# Designing an antibody Fv against a methyltransferase DNA-binding domain protein

The target is a methylated-DNA-[protein]-cysteine S-methyltransferase DNA binding domain-containing protein from Actinomycetes.

Target sequence: MTPEEYVEEVLTLVERIPAGRVMTYGAIADYLADRSGRASARLVGGIMARHGSGVPWHRVVGAGGRLPPGHEAEAATRLIGEGARLNGLKVDMKISSWYPSP

Starting Fv, numbered sequentially along each chain: VH: QVQLVQSGAEVKKPGASVKVSCKASGYTFTSKVMNWVRQAPGQGLEWMGNITPRYDTTNYNEKFKNRVTMTRDTSTSTVYMELSSLRSEDTAVYYCARLSKIYFDYWGQGTLVTVSS VL: DIVMTQSPDSLAVSLGERATINCKSSQSLSSSLGGYSILTWYQQKPGQPPKLLIYWASTRASGVPDRFSGSGSGTDFTLTISSLQAEDVAVYYCQNLDAFSVTFGGGTKVEIK

All structures and binding effects described here are computed predictions, not laboratory measurements.

## Light G35N

Light G35N, in CDR-L1, is predicted to improve binding. Gly35 only grazes target Pro3 and Glu4, and the asparagine just brushes Glu4, so direct contacts do not explain the gain. Nearby, light Ser30 picks up a backbone hydrogen bond to target Arg50, which may mean that replacing a flexible glycine helps settle the loop. This mutant becomes the parent sequence, the design on which further swaps are made.

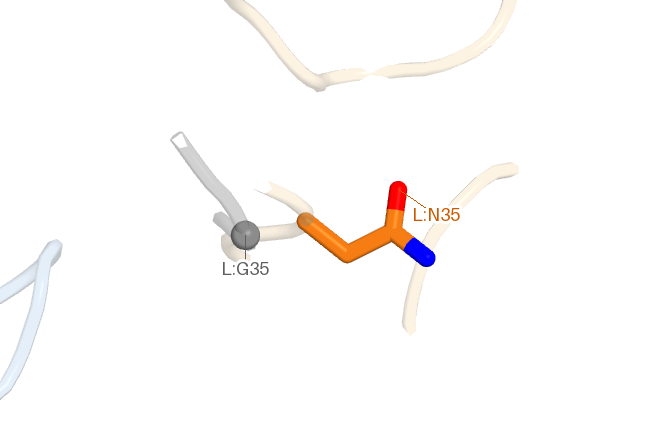
Light G35N, with the old residue in gray and the new in orange; target residues, blue in these close-ups, are too distant to be drawn here. Only one of the repeated predictions is pictured each time, with dashes for its possible hydrogen bonds; the text goes by what most predictions agree on, which may be fewer bonds.

## Heavy Y55F and light I38A

Heavy Y55F and light I38A together come out ahead in the prediction. In CDR-H2, phenylalanine gives up the tyrosine's hydrogen bonds to target His58 and Glu82, but its ring still rests against His58, Arg78 and Glu82. In CDR-L1, shortening Ile38 to alanine nearly removes its contact with target His51, which heavy Ile102 now leans against. The smaller residue may make room for that arrangement, although this mutant cannot separate the two swaps. Both are carried forward.

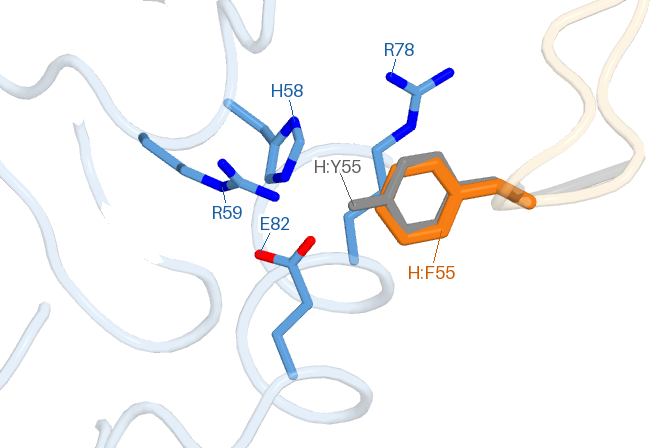
Heavy Y55F beside target His58, Arg59, Arg78 and Glu82.

## Heavy Y103W

Heavy Y103W, in CDR-H3, brings a large predicted loss. Tyr103 hydrogen-bonds to target Glu8, whereas tryptophan makes no lasting contact. The antibody shifts on the target, and heavy Lys101 loses its salt bridge to Glu8 and its hydrogen bond to Thr12. The bulkier ring, with no hydroxyl at its tip, probably cannot reproduce the tyrosine's fit. The parent sequence keeps Tyr103.

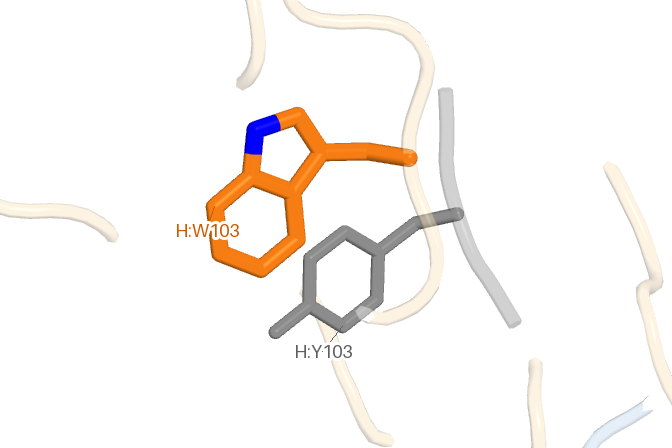
Heavy Y103W, with the old binder laid onto the new pose and no target residue near enough to be drawn.

## Light L29F

With light L29F in CDR-L1, the mutant is a poorer predicted binder. Leu29 lies at the edge of target Arg50, while phenylalanine reaches His51. Light Ser28 loses its backbone hydrogen bond to Arg50, and light Leu33 trades target Arg42 for Pro3, Tyr6 and Arg38. The ring seems to win its contact by displacing the loop, and the swap is dropped.

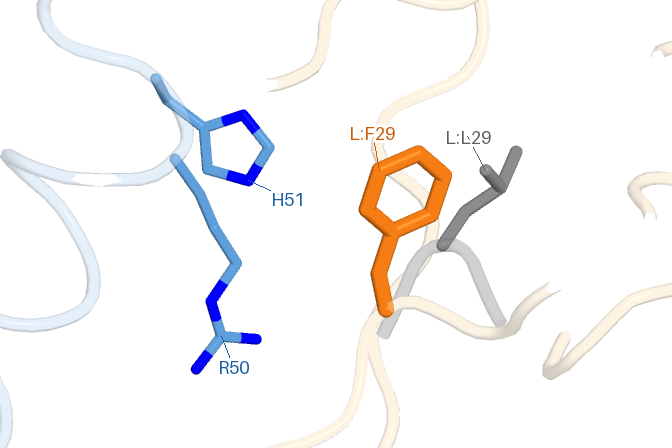
Light L29F with target Arg50 and His51.

## Heavy T52D, heavy K101H and light A99G

Combining heavy T52D, heavy K101H and light A99G gives a predicted gain. In CDR-H2, Thr52 hardly reaches target Arg78, but the negatively charged aspartate forms a salt bridge with it. In CDR-H3, histidine replaces the lysine's salt bridges to target Glu8 and Glu15 with hydrogen bonds, staying against Glu8 and Leu11 while letting go of Thr12. In CDR-L3, glycine keeps the alanine's hydrogen bonds to target Arg50 and Ser53, which need only the main chain.

The new charge pair is a plausible contributor, even as heavy Arg54 loses its salt bridge to target Glu82, but no single swap can take the credit. All three enter the parent sequence.

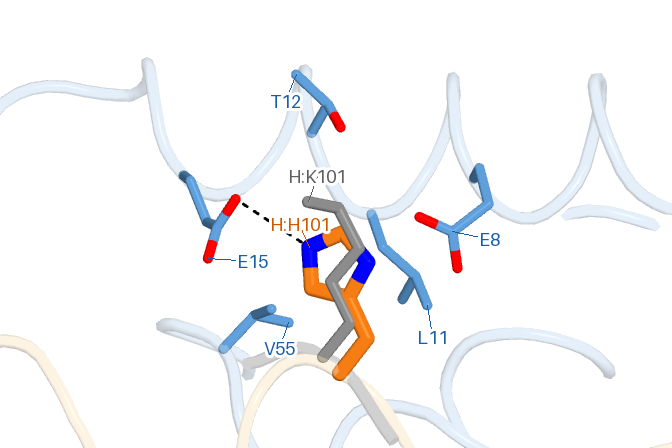
Heavy K101H among target Glu8, Leu11, Thr12, Glu15 and Val55.

## Light D98E

The CDR-L3 swap light D98E yields a better predicted binder. Both acids form a salt bridge with target Arg50, but glutamate, longer by one methylene, also lies along the arginine. Its neighbour, light Leu97, gains a backbone hydrogen bond to target His51. The extra reach likely permits a closer fit while preserving the charge pair. Glu98 is retained.

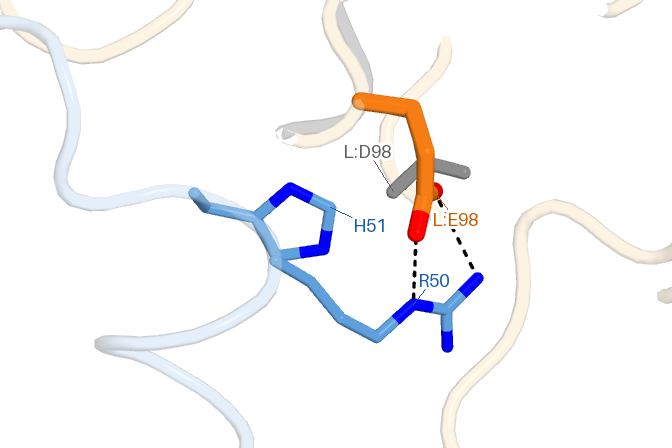
Light D98E next to target Arg50 and His51.

## Heavy Y103N

Heavy Y103N is predicted to impair binding. The tyrosine both touches and hydrogen-bonds to target Glu8, and asparagine keeps no stable contact. CDR-L1 also loses contacts with target Arg42, Ile47 and Arg50, while gaining others at Pro3 and Glu4. Asparagine is polar but presumably too short; taken with the tryptophan result, this suggests that the site needs tyrosine's particular length and hydroxyl. The parent sequence is unchanged.

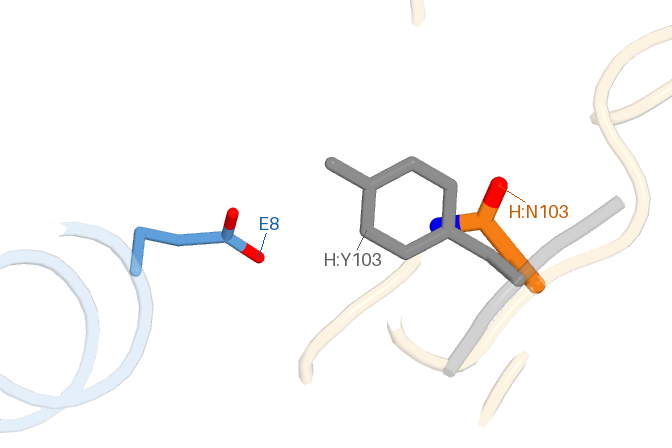
Heavy Y103N and target Glu8.

## Heavy F55Y

Restoring tyrosine with heavy F55Y leaves predicted binding about the same. Like phenylalanine, it sits against target His58 and Arg78, and it adds hydrogen bonds to His58, Arg59 and Glu82. Such bonds may do little more than repay the cost of removing water from polar groups. The tie also hints that the earlier paired gain owed more to light I38A, though the background has since changed. Phe55 stays.

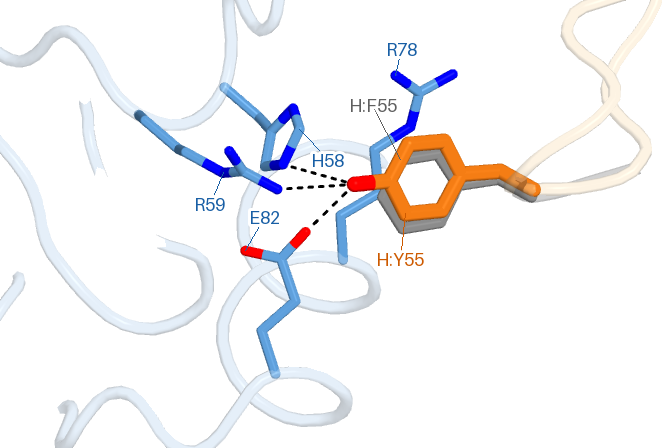
Heavy F55Y with target His58, Arg59, Arg78 and Glu82.

## Light Y55M

Light Y55M, a framework swap, comes out roughly level in the prediction. The tyrosine rests against target Glu8, and methionine has no persistent contact. Around target His51, light Trp56 loses contact while light Tyr36 gains a hydrogen bond. Either the tyrosine contributes little or these changes offset one another. The swap is not adopted.

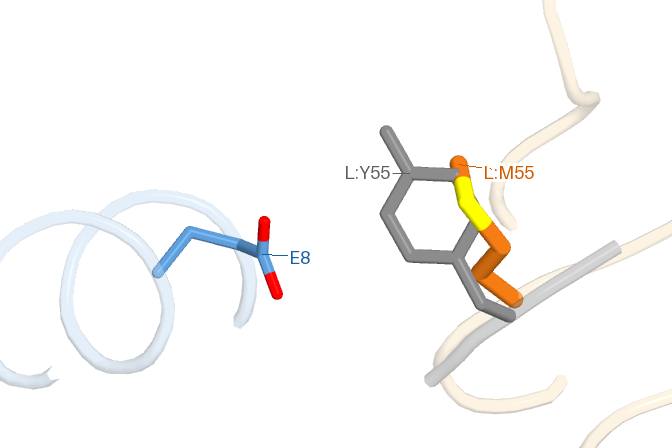
Light Y55M near target Glu8.

## Light L33I

Predicted binding is essentially unchanged by light L33I in CDR-L1. Leucine and isoleucine both nestle against target Arg42 and Leu43, so this patch appears to accept either branching pattern in a hydrophobic side chain of this size. The parent sequence keeps leucine.

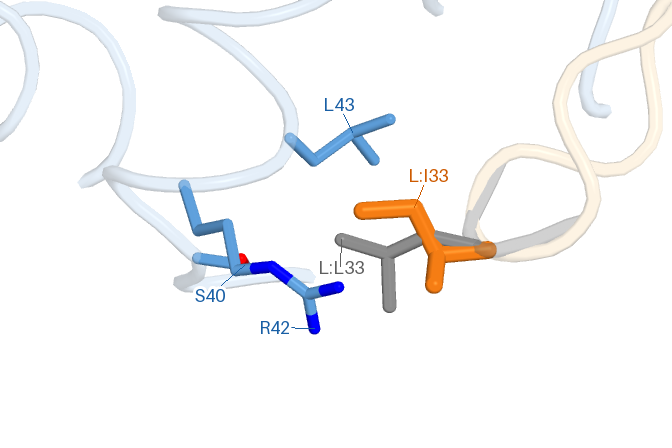
Light L33I beside target Ser40, Arg42 and Leu43.

## Heavy D52H and light G34Y

Heavy D52H with light G34Y falls far behind in the prediction, and the antibody adopts a different pose. Asp52's salt bridge to target Arg78 is gone, and the histidine hydrogen-bonds to the backbone of target Arg35. In CDR-L1, Gly34 skims target Pro3 and Leu43, whereas the tyrosine lands on Met93 and Lys94. Losing the charge, crowding the loop, or both could disfavor the original pose. Neither swap is kept.

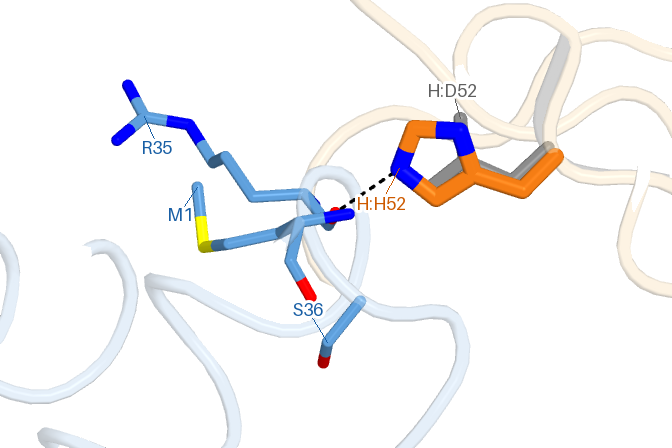
Heavy D52H, with the old binder laid onto the new pose, near target Met1, Arg35 and Ser36.

## Heavy T57V

Heavy T57V, in CDR-H2, makes no clear predicted difference. Threonine hydrogen-bonds to target Arg78, while the similarly shaped valine lacks a hydroxyl and only brushes Glu74 and Arg78. That bond seems dispensable, perhaps because heavy Asp52 already engages the arginine. Thr57 remains.

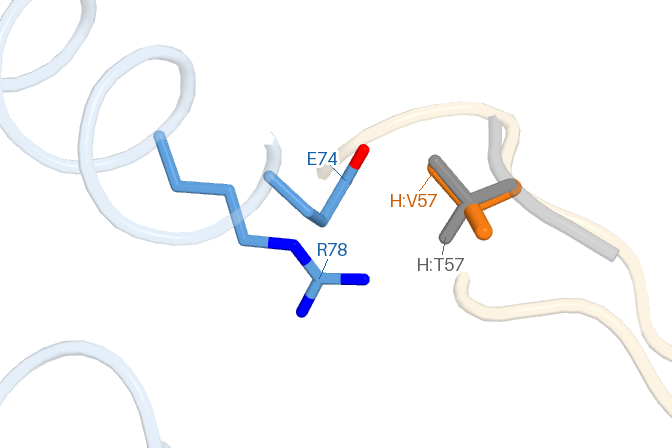
Heavy T57V with target Glu74 and Arg78.

## Light Y36A and light F100L

Pairing light Y36A with light F100L produces a predicted loss. Tyr36 in CDR-L1 covers target Val7, Ile47 and His51, but alanine meets Pro3 and Glu4 instead. Phe100 in CDR-L3 lies against target Ser53, Trp57 and His71, while leucine keeps only a faint touch on Ser53. Heavy Tyr103 also loses its hold on target Glu8. Broad rings probably suit these largely nonpolar and aromatic patches, though the cost cannot be divided between the swaps. Both are discarded.

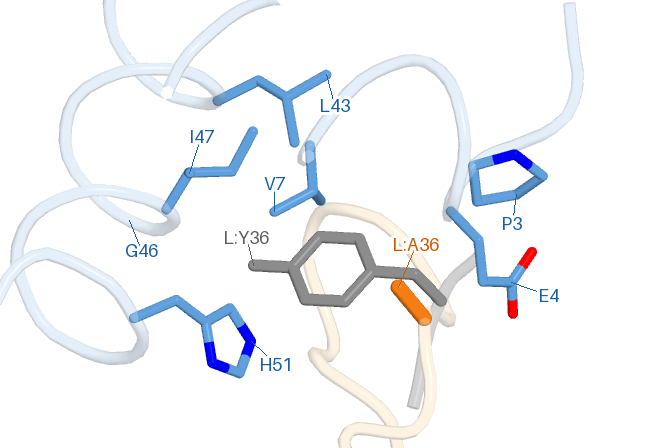
Light Y36A amid target Pro3, Glu4, Val7, Leu43, Gly46, Ile47 and His51.

## Heavy H101V

Heavy H101V is predicted to impair binding severely. Histidine hydrogen-bonds to target Glu8 and Glu15 and touches Leu11; valine retains only a contact with Glu8. The salt bridge from heavy Lys32 to Glu15 and the hydrogen bond from heavy Tyr103 to Glu8 disappear too. Lysine and histidine can both donate hydrogen bonds to this acidic helix face, so the likely problem is that a short hydrocarbon leaves the glutamates without partners. His101 stays in the parent sequence.

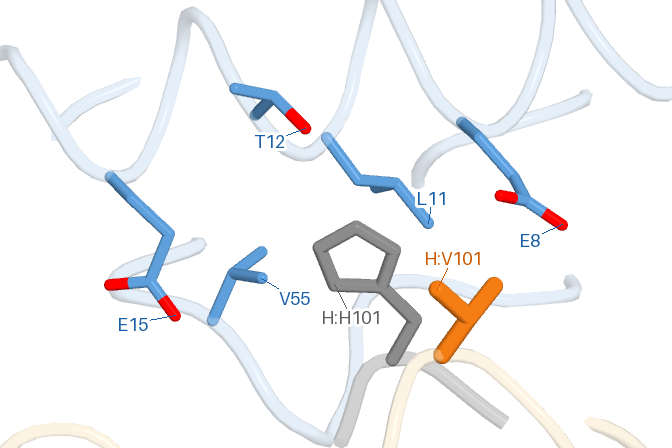
Heavy H101V facing target Glu8, Leu11, Thr12, Glu15 and Val55.

## Heavy I102L, light S30T and light G99S

The mutant carrying heavy I102L, light S30T and light G99S comes out behind in the prediction. Leu102 in CDR-H3 preserves the contact with target His51, and Ser99 in CDR-L3 preserves the backbone bonds to Arg50 and Ser53. Thr30 in CDR-L1, however, loses the serine's backbone hydrogen bond to Arg50. CDR-H3 also loosens, with heavy Leu99 leaving target Gly54 and heavy His101 and Tyr103 no longer pressed against Glu8. These modest swaps may disturb how the loops sit, but none is isolated as the cause, and none is carried forward.

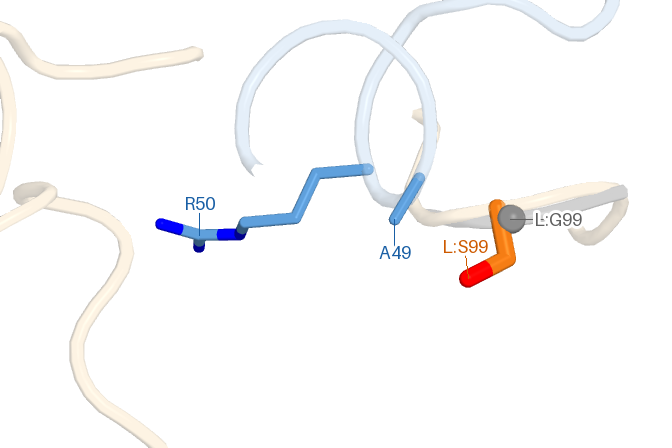
Light G99S beside target Ala49 and Arg50.

## The final design

The best design is the parent sequence reached with light D98E. It carries heavy T52D, Y55F and K101H with light G35N, I38A, D98E and A99G. It is a far better predicted binder than the starting Fv, and its interface is modelled with confidence.

Final sequence: VH: QVQLVQSGAEVKKPGASVKVSCKASGYTFTSKVMNWVRQAPGQGLEWMGNIDPRFDTTNYNEKFKNRVTMTRDTSTSTVYMELSSLRSEDTAVYYCARLSHIYFDYWGQGTLVTVSS VL: DIVMTQSPDSLAVSLGERATINCKSSQSLSSSLGNYSALTWYQQKPGQPPKLLIYWASTRASGVPDRFSGSGSGTDFTLTISSLQAEDVAVYYCQNLEGFSVTFGGGTKVEIK

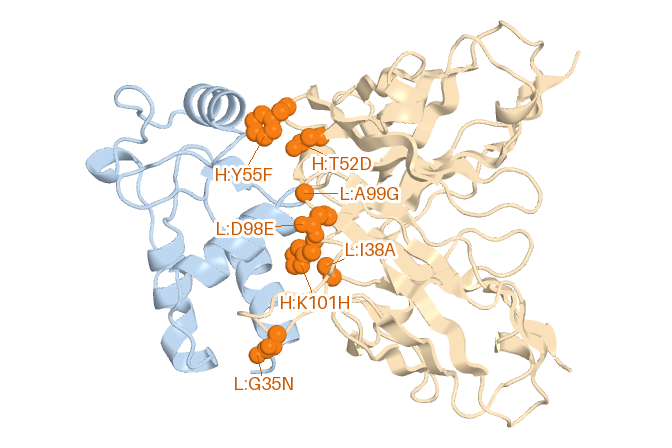
The final complex, with the target in pale blue, the binder in pale orange and side chains that differ from the start as orange spheres.

## What this target wants from a binder

The predictions favor hydrogen-bond donors facing target Glu8 and Glu15: histidine or lysine at heavy 101 and tyrosine at heavy 103, supported by heavy Lys32. They favor acids opposite the target's arginines, with glutamate at light 98 for Arg50 and, on evidence from combined swaps only, aspartate at heavy 52 for Arg78. Target Arg50, His51 and Ser53 also take backbone hydrogen bonds from the light-chain loops. The preferred versions of those loops have Asn35 and, among changes made in groups, small residues at light 38 and 99.

Aromatic rings appear worth keeping at light 36, over target Val7, Ile47 and His51, and at light 100, against Trp57 and His71. There is more freedom at heavy 55 (Phe or Tyr), heavy 57 (Thr or Val), light 33 (Leu or Ile) and light 55 (Tyr or Met).

The predictions argue against valine at heavy 101, tryptophan or asparagine at heavy 103, phenylalanine at light 29, and the pairing of heavy His52 with light Tyr34. A new contact is not enough to expect tighter binding, especially when it costs neighbouring residues their hold on target Glu8 or Arg50.